Engineer: The target is the bacillithiol system redox-active protein YtxJ from Chitinophagia, possibly just one domain of it.

Target sequence: MKWTPLQSMEQLNEIVTNSGTSTALLFKHSTRCSISTVALERLNKSSLSDRVPAYLLDLLSYREISNAIATRLQVPHESPQVLLIKNGECFYDESHLSITVEDIEKTLDKN
Starting minibinder, the first parent sequence: QRLRGMSDDFLRALYIHFEREGDLDSYDAALVAIRSGDKREAARIVRRAIARTEDEEERGALQWQLRQIEAAN

A model of the two together, with the target as the first chain:
């Protein structure tokens, strides 16, 4: 698994406003949350970044970006949280220990 | 399988939490409670973790997990 750090509003703007057939994966991570650490470990064991660009948000360092994700994509904030974004819209989100690689892969297979 | 996988991963999250707190005795008690299906004791230990956690993101995630424990049959 290879992560691109999400560290600017410009990056978020490009992800959200980018129209097309490509999907992006966003993961909201808290470095102080043990549940978030376990969810990150699950994702790190996967090859999901071979299928789609994957972005890691350190939400403690970039709270403004975390708030903008919730507002612009109309997805209530959770932590940890994974989002799949295509055509400027979030079409899948999941949170906490419900985050699984299997569910993400199945969702990517359908879309 | 989903419940079993969630239990193992939750135990790992509790290990990380209690190791940071220097309280692996609470982790050992949580391990016993969860593996034996003792919901009351598991909930008690998780509530203590919630009360001691200063991070809002971790508190929210632990509260979510507590609701799963209390809803389990």
């Amino acid at each position: 698994m290879k992560w691109t750090p999400l560290q600017s509003m410009e990056q978020l703007n490009e992800i959200v406003t980018n129209s097309g057939t490509s999907t992006a994966l966003l993961f909201k991570h808290s470095t102080r949350c043990s549940i978030s650490t376990v969810a990150l470990e699950r994702l790190n064991k996967s090859s999901l970044s071979d299928r789609v660009p994957a972005y890691l948000l350190d939400l403690l360092s970039y709270r403004e970006i975390s708030n903008a994700i919730a507002t612009r994509l109309q997805v209530p904030h959770e932590s940890p949280q994974v989002l799949l974004i295509k055509n400027g819209e979030c079409f899948y989100d999941e949170s906490h220990l419900s985050i699984t690689v299997e569910d993400i892969e199945k969702t990517l297979d359908k879309n | 399988q989903r419940l079993r996988g969630m239990s193992d991963d939750f135990l790992r999250a509790l290990y990380i939490h209690f190791e940071r707190e220097g309280d692996l005795d609470s982790y050992d008690a949580a391990l016993v409670a969860i593996r034996s299906g003792d919901k009351r004791e598991a909930a008690r230990i998780v509530r203590r973790a919630i009360a001691r956690t200063e991070d809002e993101e971790e508190r929210g995630a632990l509260q979510w997990q507590l609701r799963q424990i209390e809803a389990a049959n």

No laboratory measurements stand behind this discussion; the structures and the binding outcomes are all computed.

Engineer: Start with the double mutant D9E plus F10M, on the binder's first helix. How does it do?

Analyst: It underperforms the parent sequence in silico by a large margin, so the parent stays. D9 packs on the target's V38 and R42 and forms a salt bridge with R42. E9 keeps all of that and adds a contact with L97. F10 packs on I35 and L97, whereas M10 loses I35 and only grazes L97. Swapping a flat aromatic ring for a flexible thioether chain may weaken this greasy contact, which makes F10M the likelier culprit, but the two swaps are never separated.

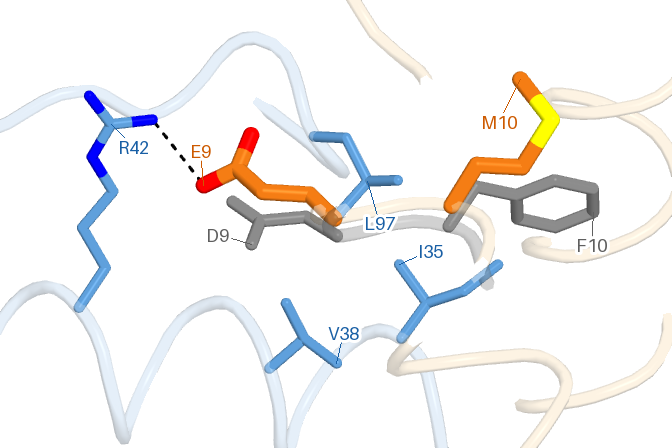
Close-up of D9E and F10M, with the old side chains gray, the new ones orange and target residues I35, V38, R42 and L97 blue. Dashes in these pictures mark polar contacts in a single prediction; the text follows the consensus of the predictions, so the two can differ.

Engineer: Next, E58M on helix 4, in the same parent. What happens?

Analyst: This swap is predicted to be severely damaging, and it is dropped. E58 packs on the target's C33 and hydrogen-bonds to S34, reaching both its side chain and its backbone. The model cannot place M58 reliably, so its new contacts are unknown. A likely reason for the loss is polarity: methionine has no carboxylate with which to replace those hydrogen bonds.

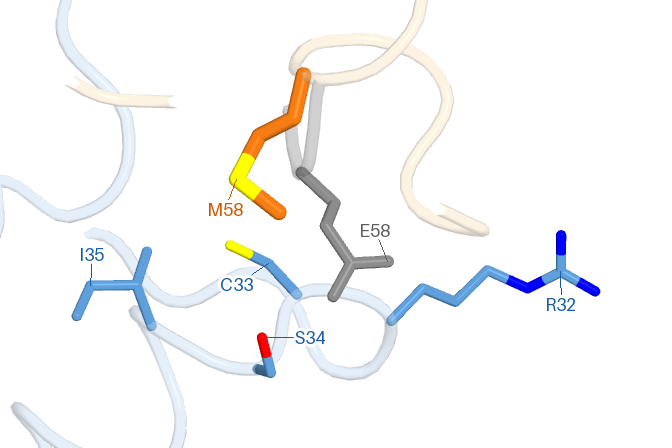
Close-up of E58M, with target residues R32, C33, S34 and I35.

Engineer: Now a pair, E41R on helix 3 and E70L on helix 4. Where does that mutant land?

Analyst: It outperforms the parent in silico, by a clear margin, and becomes the new parent sequence. Neither position has a steady contact with the target before or after the swaps, so the contacts do not explain the gain. Together the swaps remove two negative charges and add a positive one. A general charge effect is possible, but nothing here proves it or divides the credit between them.

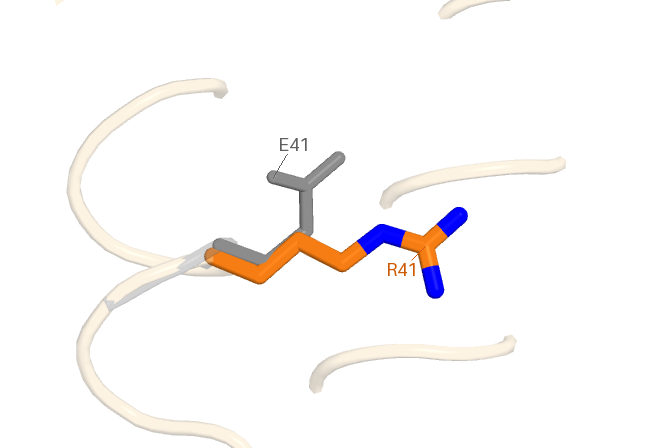
Close-up of E41R, where no target residue is close enough to be drawn.

Engineer: On that new parent, try E57D on helix 4.

Analyst: The swap is predicted to be tolerated, with essentially no change, so the parent is kept. E57 packs on the target's S30, L59 and S79, forms a salt bridge with R63 and hydrogen-bonds to H77. D57 holds on to S30, S79 and the salt bridge, but loses L59 and H77. Aspartate has the same charge on a shorter side chain, and keeping that charge opposite R63 may be enough to offset the lost contacts.

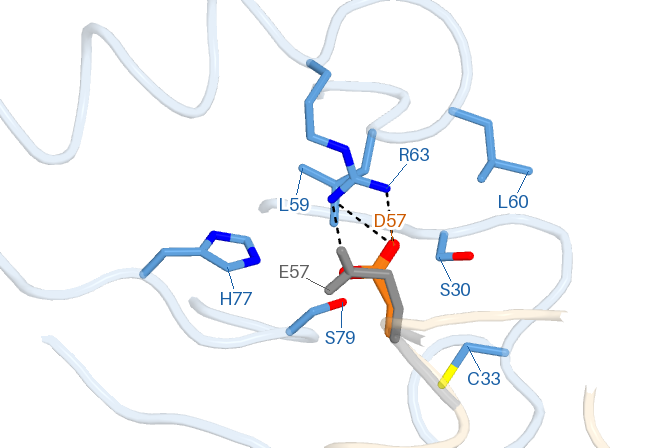
Close-up of E57D, with target residues S30, C33, L59, L60, R63, H77 and S79.

Engineer: What about D55S, in the loop before helix 4, together with Q65E on that helix?

Analyst: By the model, this mutant is much less likely to bind, and the parent remains in place. D55 packs on the target's R32, while Q65 only brushes L97. Neither S55 nor E65 is placed reliably. D55S removes a negative charge beside a positive residue, which could plausibly hurt, but Q65E changes charge as well, and the pair cannot be untangled.

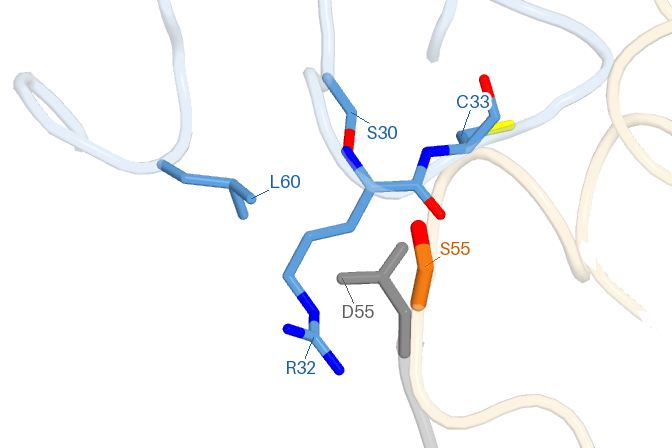
Close-up of D55S, laid onto the earlier design's pose, with target residues S30, R32, C33 and L60.

Engineer: D28E, on helix 2?

Analyst: Predicted binding is practically unchanged, and the swap is not carried forward. Neither D28 nor E28 steadily touches the target. The two share the same charge and differ only modestly in size, so a neutral result away from the interface is unsurprising.

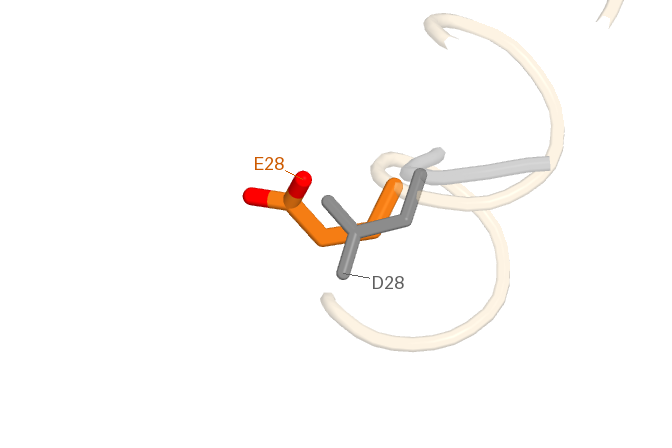
Close-up of D28E, where no target residue is close enough to be drawn.

Engineer: Let's look at I16V on helix 1.

Analyst: Predicted binding is far weaker, so I16 stays. Both I16 and V16 pack on the target's S34 and T37, which makes this a loss that the residue's own contacts do not reveal. The changes appear nearby: the binder's A13 no longer packs on S34, and E57 lets go of L59. Valine is slightly smaller than isoleucine, and the poorer filling may let the neighbors shift.

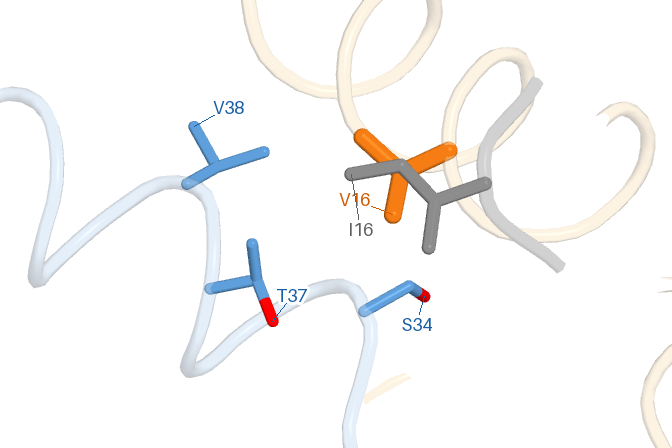
Close-up of I16V, with target residues S34, T37 and V38.

Engineer: And R20I, further along the same helix?

Analyst: The modelled interaction gets much weaker, and the parent sequence stands. The side chain of R20 hydrogen-bonds to the backbone of the target's R32; I20 has no steady contact at all. Isoleucine's side chain cannot hydrogen-bond, which probably accounts for at least part of the loss.

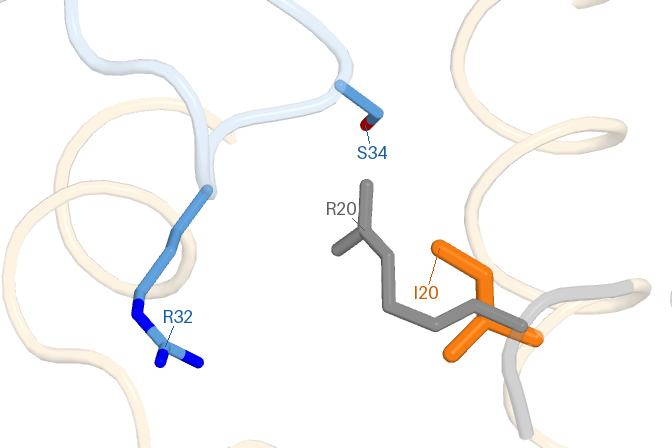
Close-up of R20I, with target residues R32 and S34.

Engineer: Suppose A13I and I16V go in together on helix 1.

Analyst: This double mutant is predicted to be strongly damaging, and neither swap is kept. A13 packs on the target's S34 and I35, and its backbone hydrogen-bonds to S34. I13 touches more of the target, adding V38 and L97, but that hydrogen bond disappears. V16 now only grazes S34, and D9, F10 and R12 each lose a contact. The larger side chain at 13 may push the helix out of place. Still, I16V is damaging by itself, so the share due to A13I is unknown.

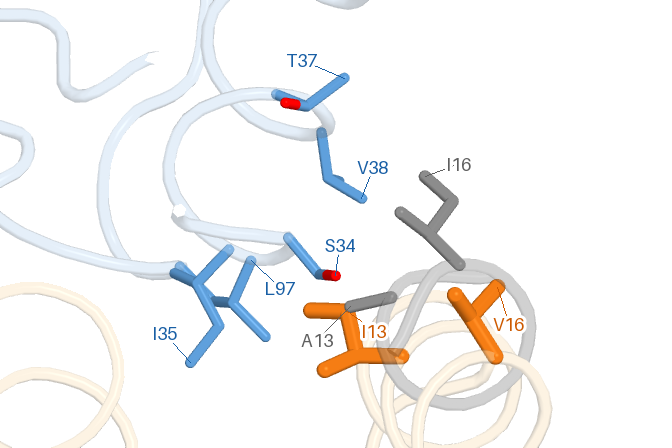
Close-up of A13I and I16V, with target residues S34, I35, T37, V38 and L97.

Engineer: Then Q63K, on helix 4.

Analyst: By the model, this mutant is more likely to bind, a clear improvement, and it becomes the parent. Neither Q63 nor K63 steadily contacts the target. Around it, W64 gains contacts with I35 and L97, and Q65 gains one with I35, while F10 loses I35, A13 loses S34 and E58 loses C33. With contacts both won and lost, the picture does not settle why the swap helps. It does add a positive charge.

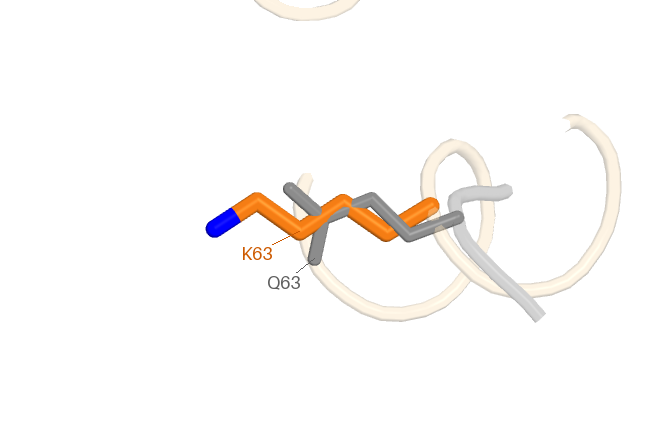
Close-up of Q63K, where no target residue is close enough to be drawn.

Engineer: With K63 in the parent, how does E19S on helix 1 fare?

Analyst: It underperforms in silico, clearly though not drastically, so E19 is retained. Position 19 has no steady target contact with either residue. Elsewhere, E58 regains C33 and W64 loses I35, too little to explain the result. The swap does offer a caution: it removes a negative charge, as E41R and E70L do, yet the prediction goes the other way. Net charge alone is therefore not a reliable guide.

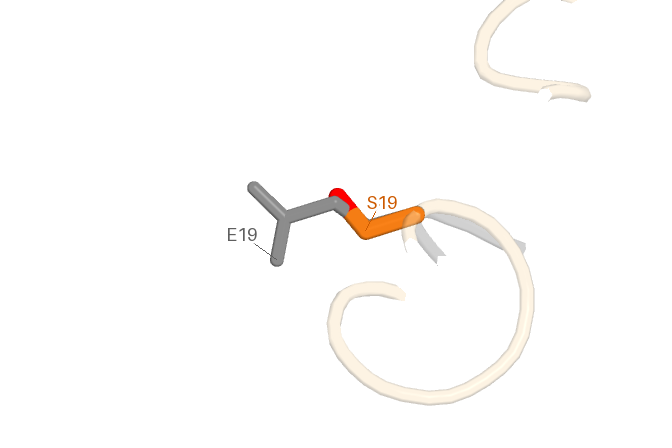
Close-up of E19S, where no target residue is close enough to be drawn.

Engineer: Back to position 57, this time with E57Y.

Analyst: That swap is predicted to be highly damaging, and E57 remains. In this parent, E57 packs on the target's S30 and S79, hydrogen-bonds to S79 and forms the salt bridge with R63. Y57 packs on S30, L59, L60, R63 and S79, a longer list, but the salt bridge and hydrogen bond are gone. Read alongside the tolerated E57D, this suggests that negative charge matters more here than the amount of surface touched.

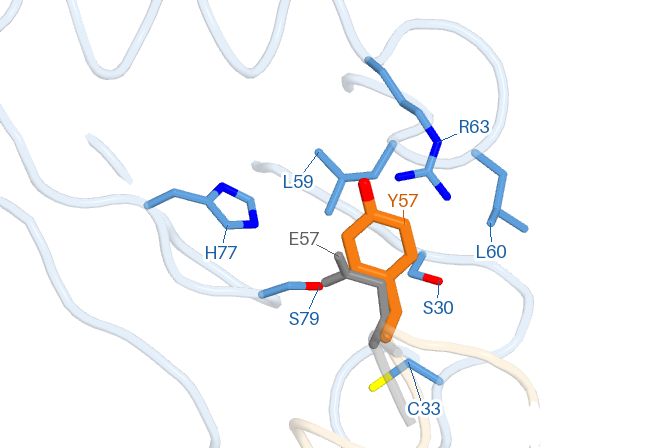
Close-up of E57Y, with target residues S30, C33, L59, L60, R63, H77 and S79.

Engineer: A61V, also on helix 4?

Analyst: Predicted binding drops sharply, and the parent is unchanged. A61 packs on the target's I35, and so does V61. E57 even gains a hydrogen bond to S30. Meanwhile D9 loses R42, F10 loses L97 and A13 loses I35, all on the other side of the interface. The likely problem is size: valine's extra bulk may nudge helix 1 away from its partners.

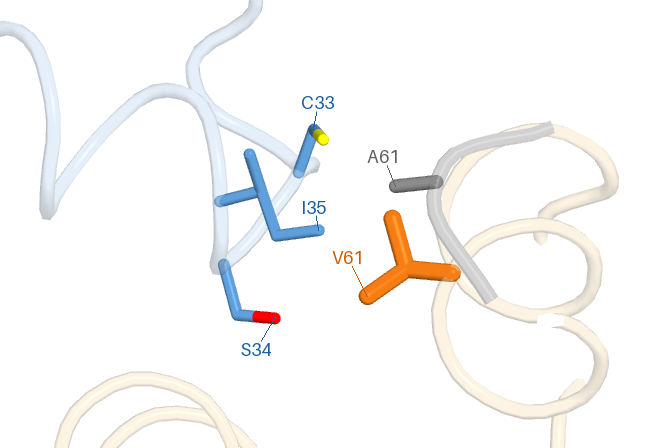
Close-up of A61V, with target residues C33, S34 and I35.

Engineer: Consider W64Y with Q65W, neighbors on helix 4.

Analyst: The modelled interaction becomes far weaker, so W64 and Q65 both stay. W64 packs on the target's I35, H96 and L97 and hydrogen-bonds to H96. Y64 keeps I35 and H96 but loses L97 and the hydrogen bond. W65 packs on I35, as Q65 does, and adds L97. Moving the large indole ring over by one position evidently does not make up for its loss at 64, though the model does not say which swap does more harm.

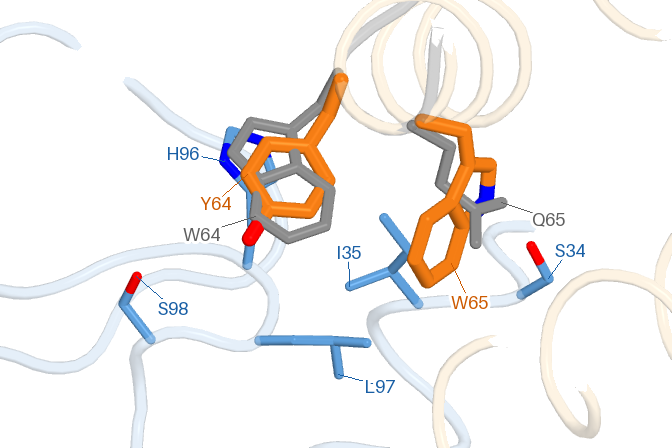
Close-up of W64Y and Q65W, with target residues S34, I35, H96, L97 and S98.

Engineer: V32K, on helix 2?

Analyst: It is predicted to be advantageous, by a clear margin, and becomes the parent sequence. Neither V32 nor K32 has a steady contact with the target. The one change at the interface is that A13 packs on S34 again, which is too small to carry the explanation. Replacing a greasy side chain with a charged one may suit a position that does not touch the target, but that is only an inference.

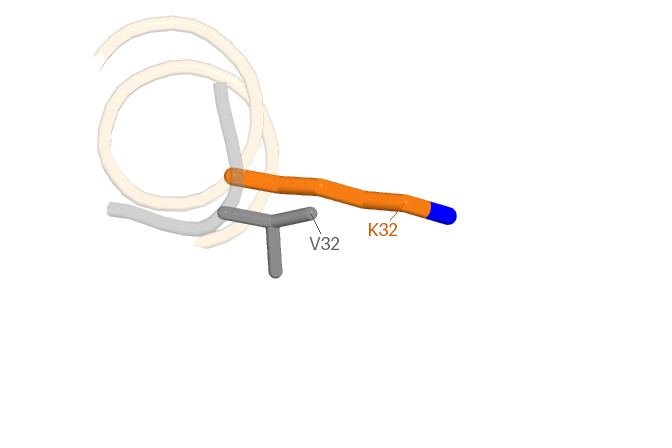
Close-up of V32K, where no target residue is close enough to be drawn.

Engineer: Now H17Y, on helix 1.

Analyst: The mutant is less likely to bind, by the model, a plain loss, and H17 is kept. It is the backbone of H17, not its side chain, that hydrogen-bonds to the target's S34. Y17 barely reaches S34, and the backbone of A13 takes over the hydrogen bond. Tyrosine's larger side chain may shift the helix slightly, though the contacts give only a partial account.

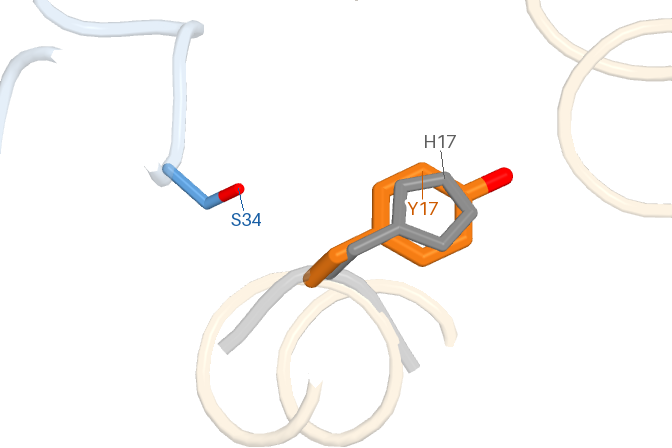
Close-up of H17Y, with target residue S34.

Engineer: And R12I, on the same helix?

Analyst: This one underperforms the parent sequence badly in silico and is set aside. R12 packs on the target's V38 and forms a salt bridge with E41. I12 only skims V38 and cannot form the salt bridge. Losing a positive charge opposite a negative residue is the probable reason.

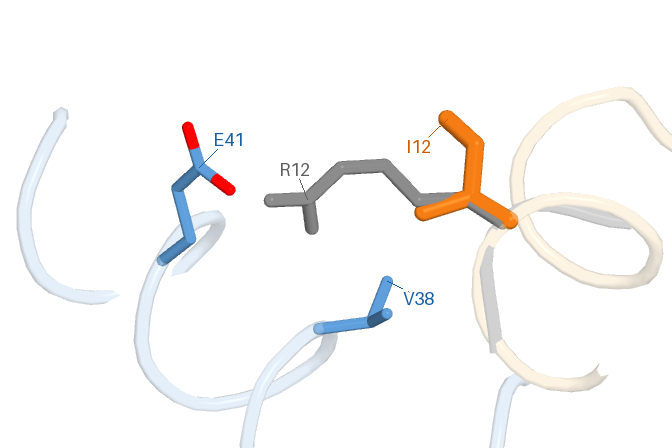
Close-up of R12I, with target residues V38 and E41.

Engineer: Which design comes out on top, then?

Analyst: The parent sequence carrying E41R, E70L, Q63K and V32K. Its predicted binding is far stronger than the starting design's, and its interface is modelled with confidence.

Final design: QRLRGMSDDFLRALYIHFEREGDLDSYDAALKAIRSGDKRRAARIVRRAIARTEDEEERGALKWQLRQILAAN

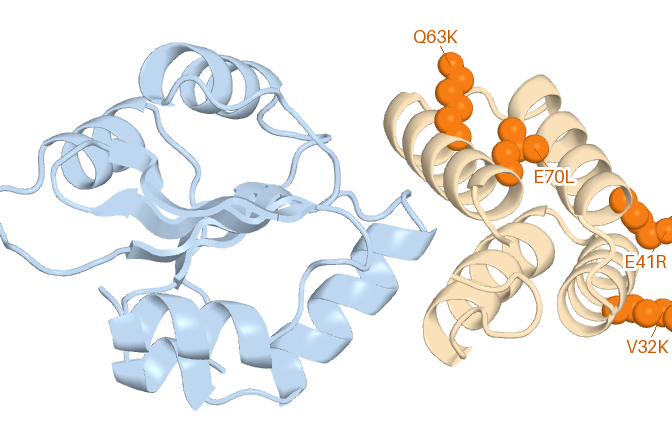
The whole final complex, with the target pale blue, the binder pale orange and the side chains that differ from the start shown as orange spheres.

Engineer: So what does this target want from a binder?

Analyst: The predictions favor two helices, 1 and 4, that match charges at the rim and fit closely around I35 and L97. On helix 1, R12 should stay basic to face E41, and R20 should keep a side chain that can hydrogen-bond to the target's backbone near R32. An acid at 9 suits R42; glutamate preserves that salt bridge, but it is tried only alongside F10M. On helix 4, position 57 needs an acid opposite R63, with aspartate tolerated and tyrosine not, and E58 is favored for its hydrogen bonds to S34.

The packing positions leave little room for change. I16 is best left as isoleucine, since even valine is costly. A61 should stay small, and A13 probably should too, though A13I is never tested alone. Aromatic side chains at F10 and W64 look valuable, with the same reservation about paired swaps. Keeping H17 is also favored, as is keeping D55 near R32, although D55S is tried only together with Q65E.

Away from the contacts, the gains come from E41R with E70L, from Q63K and from V32K. Each of these mutants adds positive charge, but the contacts do not explain why that helps, and E19S shows that positions off the interface can matter in the other direction. What to avoid is clearer: greasy replacements for the charged residues that hold the rim, extra bulk where the helices sit close, and the assumption that more contacts mean stronger predicted binding.